Minibinder variants against the ASC-1 transcription coactivator

The target is the ASC-1 transcription coactivator from Foxborovirus.

Target sequence: MTHNTLTAQMFDALASVDLGSGDATHTGDRVDVSVYAPFDNGEERELVISRDRAYPDGLGWRTYGDYTGERHHRTIGDVVDYVGWYAQRYGDVEPVAPVALRLFDGGATVAV

Starting binder sequence: SVEFELNRDGSLESAQAIVFGLDAYFMRLAREYGFDSESAKKVFELPDKLFDLLFDAKARGEFTEEEKEEFKKLLKEALYYLKIYIEENQ

All structures and binding changes described here are computed, and none is confirmed by measurement.

Trial 1. The starting binder, the initial reference, receives phenylalanine 51 to glutamine and arginine 60 to aspartate, both in helix 2. Phe51 rests against target Trp85, and Arg60 grazes target Arg74. Basically, the pair pushes predicted binding downward, and is dropped. No reliable complex emerges, so contacts cannot explain the loss, though a polar glutamine may suit the tryptophan ring poorly.

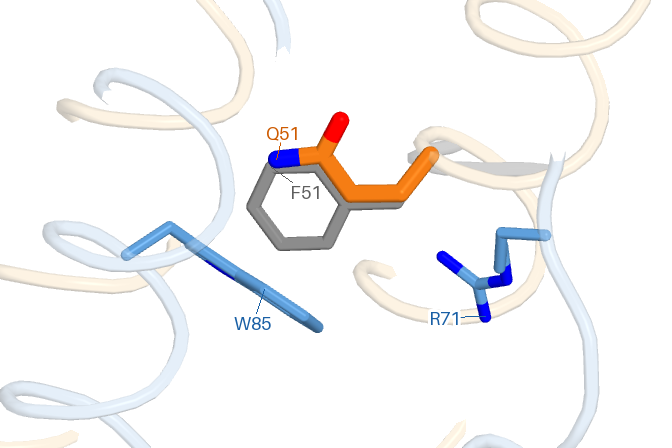
Phenylalanine 51 (gray) to glutamine (orange), with target Arg71 and Trp85 in blue. Here and below, any dashes link polar atoms that lie close in one sampled model; the text goes by what most predictions agree on, which may be fewer bonds.

Trial 2. The mutations are loop glutamate 3 to aspartate and helix 1 phenylalanine 20 to tyrosine. Glu3 brushes target Thr109, and Phe20 lies against target Trp85. The predicted effect on binding, judged against the reference, is neutral, and neither is kept. Asp3 has no lasting contact, while Tyr20 meets target Asp81 and Trp85, suggesting that either aromatic ring serves.

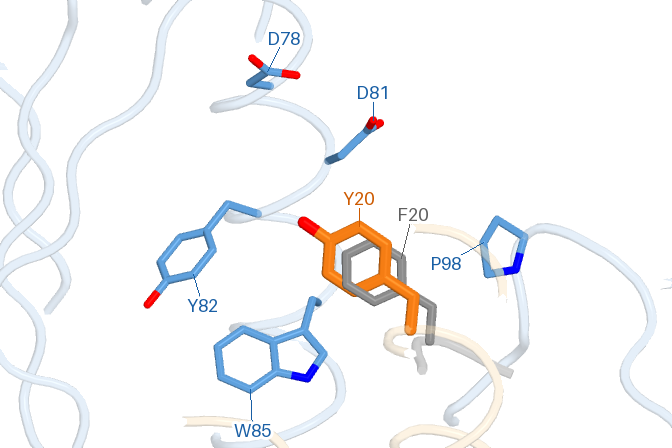
Phenylalanine 20 to tyrosine, with target Asp81, Tyr82 and Trp85.

Trial 3. Leucine 22 to phenylalanine in helix 1 accompanies leucine 79 to valine in helix 3. Leu22 skims target Leu101, and Leu79 skims target Leu103 and Gly107. So mutated, the binder is expected to bind about as strongly, and the reference stands. Phe22 finds no steady partner and Val79 only grazes target Ala108, so both positions appear peripheral here.

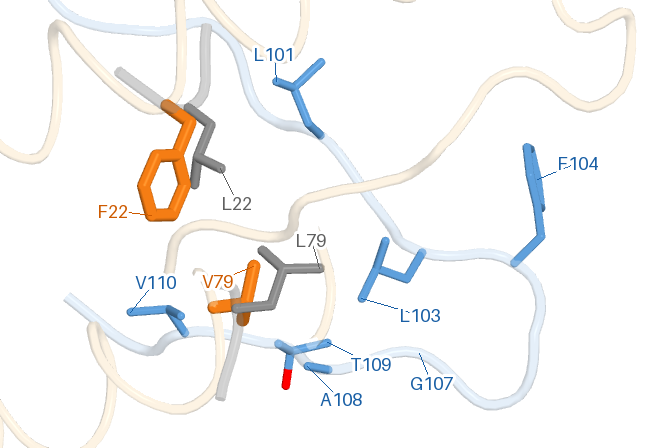
Leucine 79 to valine and leucine 22 to phenylalanine, with target Leu101, Leu103 and Ala108.

Trial 4. Glutamate 3 to lysine comes with phenylalanine 44 to tyrosine in helix 2. Glu3 brushes target Thr109, while Phe44 holds target Arg89 through packing and a backbone hydrogen bond. Basically, predicted binding stays level, and the reference remains. Lys3 settles against target Thr109, and Tyr44 preserves both interactions with the arginine, probably because the ring survives.

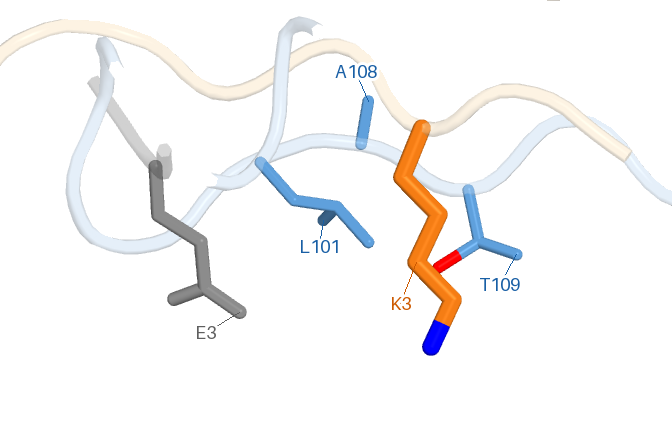
Glutamate 3 to lysine near target Thr109, with the old binder overlaid on the new pose.

Trial 5. Alanine 59 to tyrosine in helix 2 joins leucine 75 to phenylalanine in helix 3. Ala59 touches target His72 and makes a backbone hydrogen bond to target Arg74; Leu75 has no stable contact. The computed effect is neutral, and neither is retained. Tyr59 keeps the alanine's contacts and adds target Tyr55, His73 and a hydrogen bond to target Asp52, while Phe75 grazes target Ala108. The contacts leave the lack of gain unexplained.

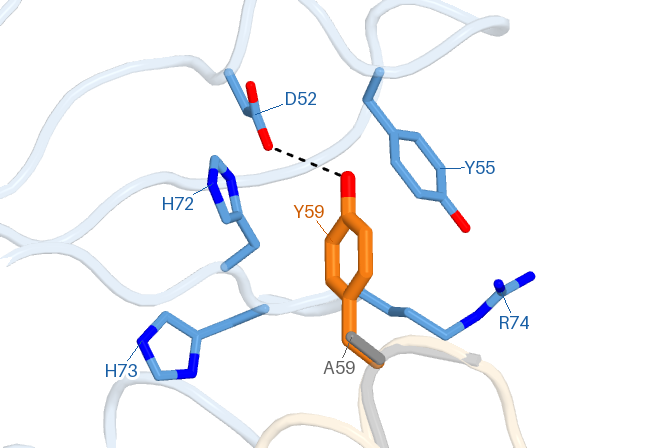
Alanine 59 to tyrosine, with target Asp52, Tyr55, His72, His73 and Arg74.

Trial 6. Arginine 8 to phenylalanine replaces a loop residue without a steady target partner. With this mutation, the binder is predicted to bind about equally well, leaving the reference unchanged. Phe8 skims target Arg102, Leu103 and Phe104. The binder shifts, extending Phe20's packing but losing Asp48's salt bridge to target Arg89, so gains and losses may cancel.

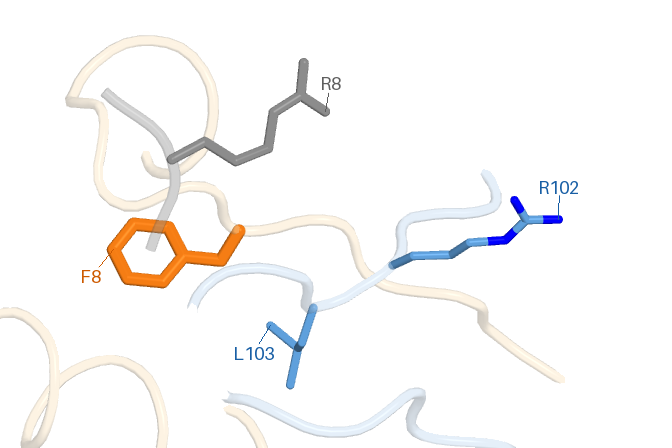
Arginine 8 to phenylalanine near target Arg102 and Leu103, with the old binder overlaid on the new pose.

Trial 7. Serine 1 to tryptophan alters the binder's terminus, which lightly touches target Thr109, Val110 and Ala111. Basically, modelled binding goes nowhere, and the mutation is set aside. The pose moves and Trp1 finds no lasting contact, so its large ring probably goes unused.

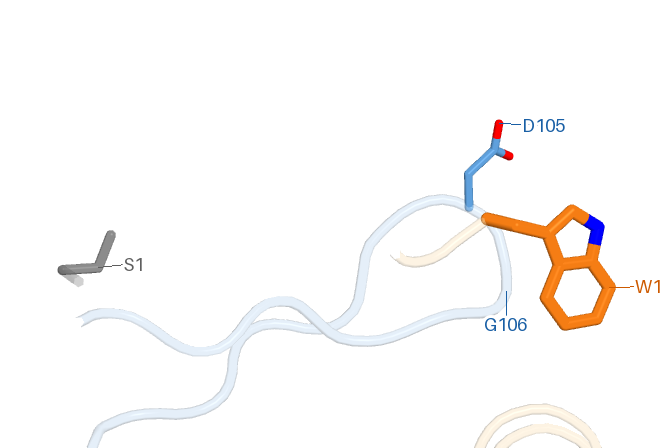
Serine 1 to tryptophan, with target Asp105 and Gly106 and the old binder overlaid on the new pose.

Trial 8. Leucine 6 to valine is paired with phenylalanine 51 to valine. Loop residue Leu6 has no steady contact, and Phe51 rests on target Trp85. The predicted effect on binding is a large improvement, and this variant becomes the reference. Val6 remains unengaged, while Val51 meets target Tyr82 and Trp85. The binder resettles, packing Gln16 and Phe20 against target Asp81, and Phe55 against target His73. A smaller hydrophobic residue at 51 may let the helices seat better, although neither mutation is tested alone.

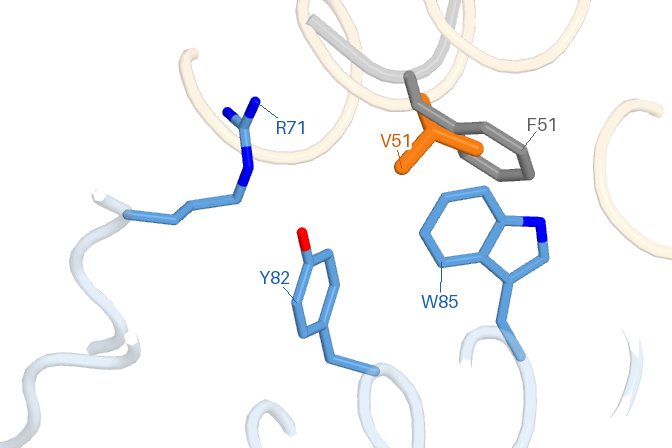
Phenylalanine 51 to valine, with target Arg71, Tyr82 and Trp85.

Trial 9. Arginine 8 to phenylalanine is applied to the new reference, where Arg8 still lacks a steady partner. The mutant is expected to bind about as strongly, and is not kept. Phe8 forms a backbone-to-backbone hydrogen bond with target Ala111, as does binder Phe4 with target Thr109. These loop contacts apparently add little.

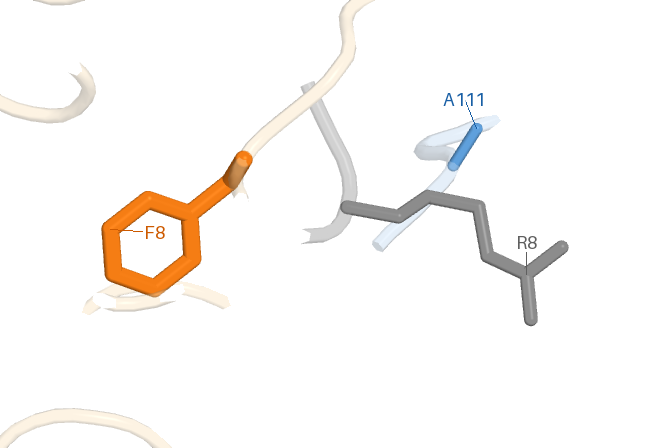
Arginine 8 to phenylalanine, with target Ala111.

Trial 10. Arginine 28 to glutamate in helix 1 comes with phenylalanine 44 to lysine. Arg28 forms a salt bridge with target Glu94 and touches target Pro95; Phe44 lies against target Arg89. Basically, the pair lowers predicted binding, and is dropped. Glu28 loses the bridge, and Lys44 keeps only the backbone hydrogen bond. Each places a like charge near a former partner, so repulsion at either site could contribute.

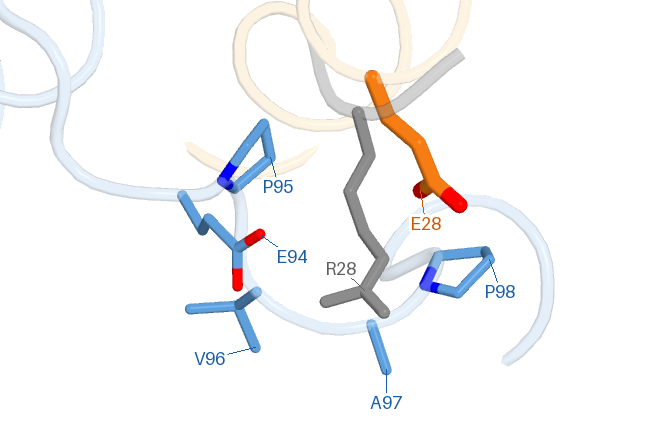
Arginine 28 to glutamate, with target Glu94, Pro95 and Ala97.

Trial 11. Phenylalanine 63 to isoleucine in a loop and lysine 68 to arginine in helix 3 replace residues without stable target contacts. Judged against the reference, the computed effect is neutral, and neither is carried forward. The pose shifts, but both remain unengaged, which probably explains the result.

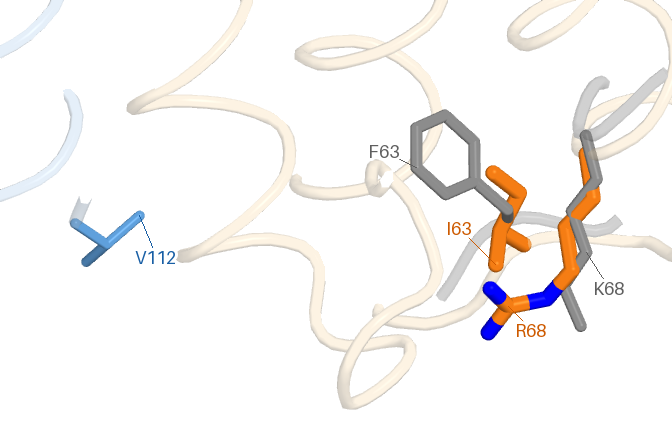
Phenylalanine 63 to isoleucine and lysine 68 to arginine, with target Val112.

Trial 12. Phenylalanine 4 to leucine changes a loop residue that grazes target Ala108. So mutated, the binder is predicted to hold the target about as well, and the reference stands. In a shifted pose, Leu4 brushes target Asp105 and Gly106, seemingly trading one marginal contact for another.

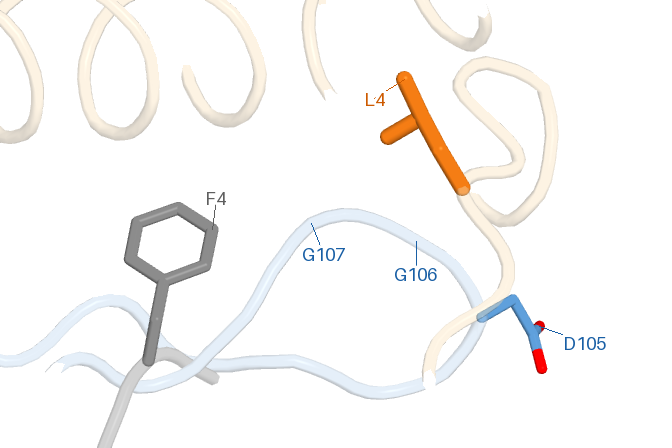
Phenylalanine 4 to leucine near target Asp105 and Gly106, with the old binder overlaid on the new pose.

Trial 13. Valine 51 to phenylalanine accompanies aspartate 52 to asparagine in helix 2. Val51 touches target Tyr82 and Trp85, and binder Asp52 forms a salt bridge with target Arg71. Basically, predicted binding falls sharply, and the reference stays. Phe51 reaches only the tryptophan, Asn52 offers the arginine only a hydrogen bond, and packing is lost at binder Ala24, Met27 and Phe55. Excess bulk at 51 would fit trial 8, but the missing charge may also matter.

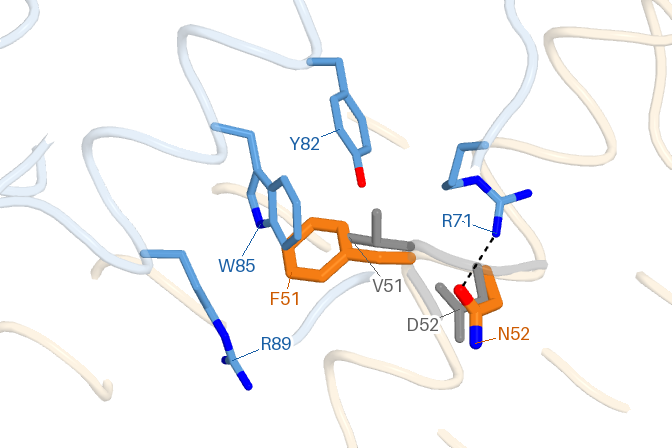
Valine 51 to phenylalanine and aspartate 52 to asparagine, with target Arg71, Tyr82 and Trp85.

Trial 14. Glutamate 5 to alanine joins methionine 27 to tryptophan. Loop residue Glu5 has no steady contact, while Met27 in helix 1 lies against target Arg89 and Pro95. The predicted effect on binding is a reduction, and both are discarded. Ala5 meets target Arg102 and Leu103, and Trp27 keeps the methionine's partners. However, binder Asp23 and Ala24 lose packing against target Arg89 and Ala97, respectively. The bulky indole may displace helix 1, though its role is not isolated.

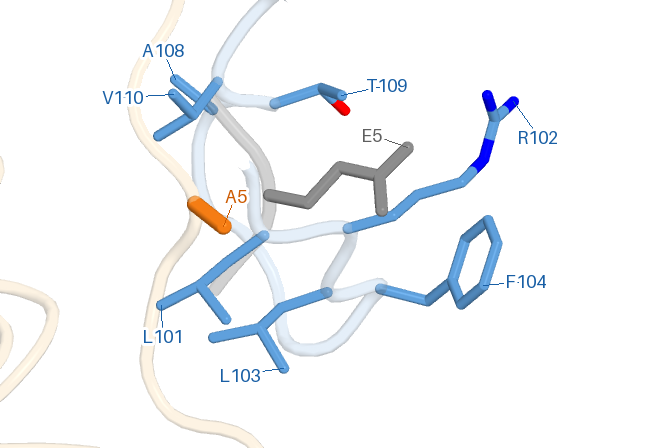
Glutamate 5 to alanine, with target Arg102, Leu103 and Phe104.

Trial 15. Phenylalanine 44 to glutamate changes the side chain lying against target Arg89. With this mutation, the binder is expected to bind less strongly, so Phe44 stays. Glu44 gains a salt bridge to that arginine but loses the packing and backbone hydrogen bond. Together with the tyrosine and lysine variants, this suggests that a ring serves better here than either charge.

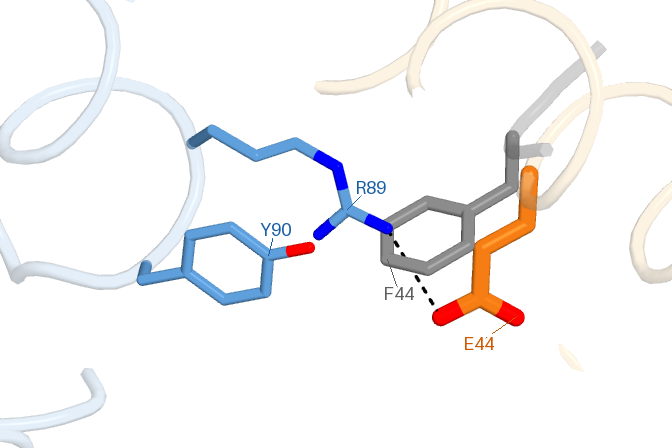
Phenylalanine 44 to glutamate, with target Arg89 and Tyr90.

Trial 16. Glycine 21 to methionine in helix 1 accompanies loop phenylalanine 35 to tyrosine. Gly21 skims target Ala97, Pro98 and Leu101, and Phe35 rests on target Phe39. Basically, computed binding holds level, and neither is kept. Met21 reaches target Pro98 and Val110, and Tyr35 retains its aromatic partner. Losses elsewhere, including binder Arg31's hydrogen bond to target Gly91, may offset the added packing.

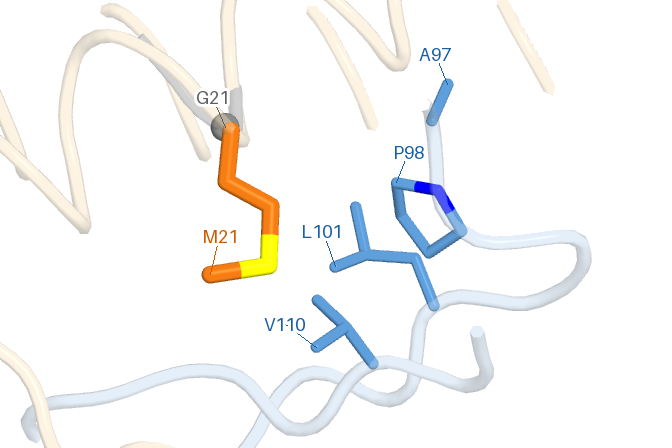
Glycine 21 to methionine, with target Ala97, Pro98, Leu101 and Val110.

Trial 17. Proline 47 to serine changes a helix 2 residue that grazes target Arg89. The predicted effect on binding is an improvement, and this variant becomes the reference. Ser47 still only grazes the arginine, but the pose shifts: binder Glu3 forms a salt bridge with target Arg102, binder Asp23 packs against target Trp85, and binder Phe55 against target Asp81. Binder Asp48 loses its hydrogen bond to target Tyr90. Proline disrupts helical hydrogen bonding, so its removal may help indirectly by relaxing the helix.

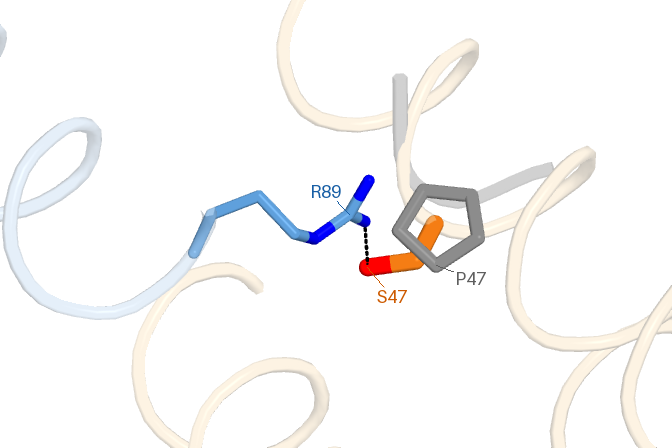
Proline 47 to serine, with target Arg89.

The best design overall carries leucine 6 to valine, proline 47 to serine and phenylalanine 51 to valine. It is predicted to bind far better than the start, with a confidently modelled interface.

Final sequence: SVEFEVNRDGSLESAQAIVFGLDAYFMRLAREYGFDSESAKKVFELSDKLVDLLFDAKARGEFTEEEKEEFKKLLKEALYYLKIYIEENQ

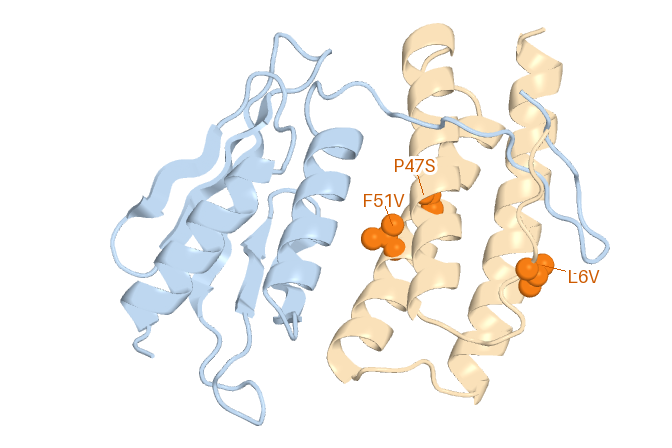
The final complex, with the target pale blue, the binder pale orange and side chains that differ from the start as orange spheres.

The predictions favor a binder that packs closely against the target helix bearing Asp81, Tyr82, Trp85 and Arg89. On the binder, that suggests aromatic rings at 20, 44 and 55, a compact hydrophobic residue at 51, and serine over proline at 47. Binder Ala24, Met27 and Arg31 cover the target loop around Pro95. Complementary charges surround this core in the model: binder Asp23 and Asp48 face target Arg89, binder Asp52 and Asp56 face target Arg71, binder Arg28 faces target Glu94, and binder Lys58 faces target Asp78 and Asp81.

The predictions disfavor trading the binder's ring at 44 for a charge. On the less certain evidence of paired mutations, they also discourage phenylalanine or glutamine at 51, tryptophan at 27, and breaking the salt bridges at 28 and 52. Large aromatic residues at binder positions 1 and 8 bring no predicted gain.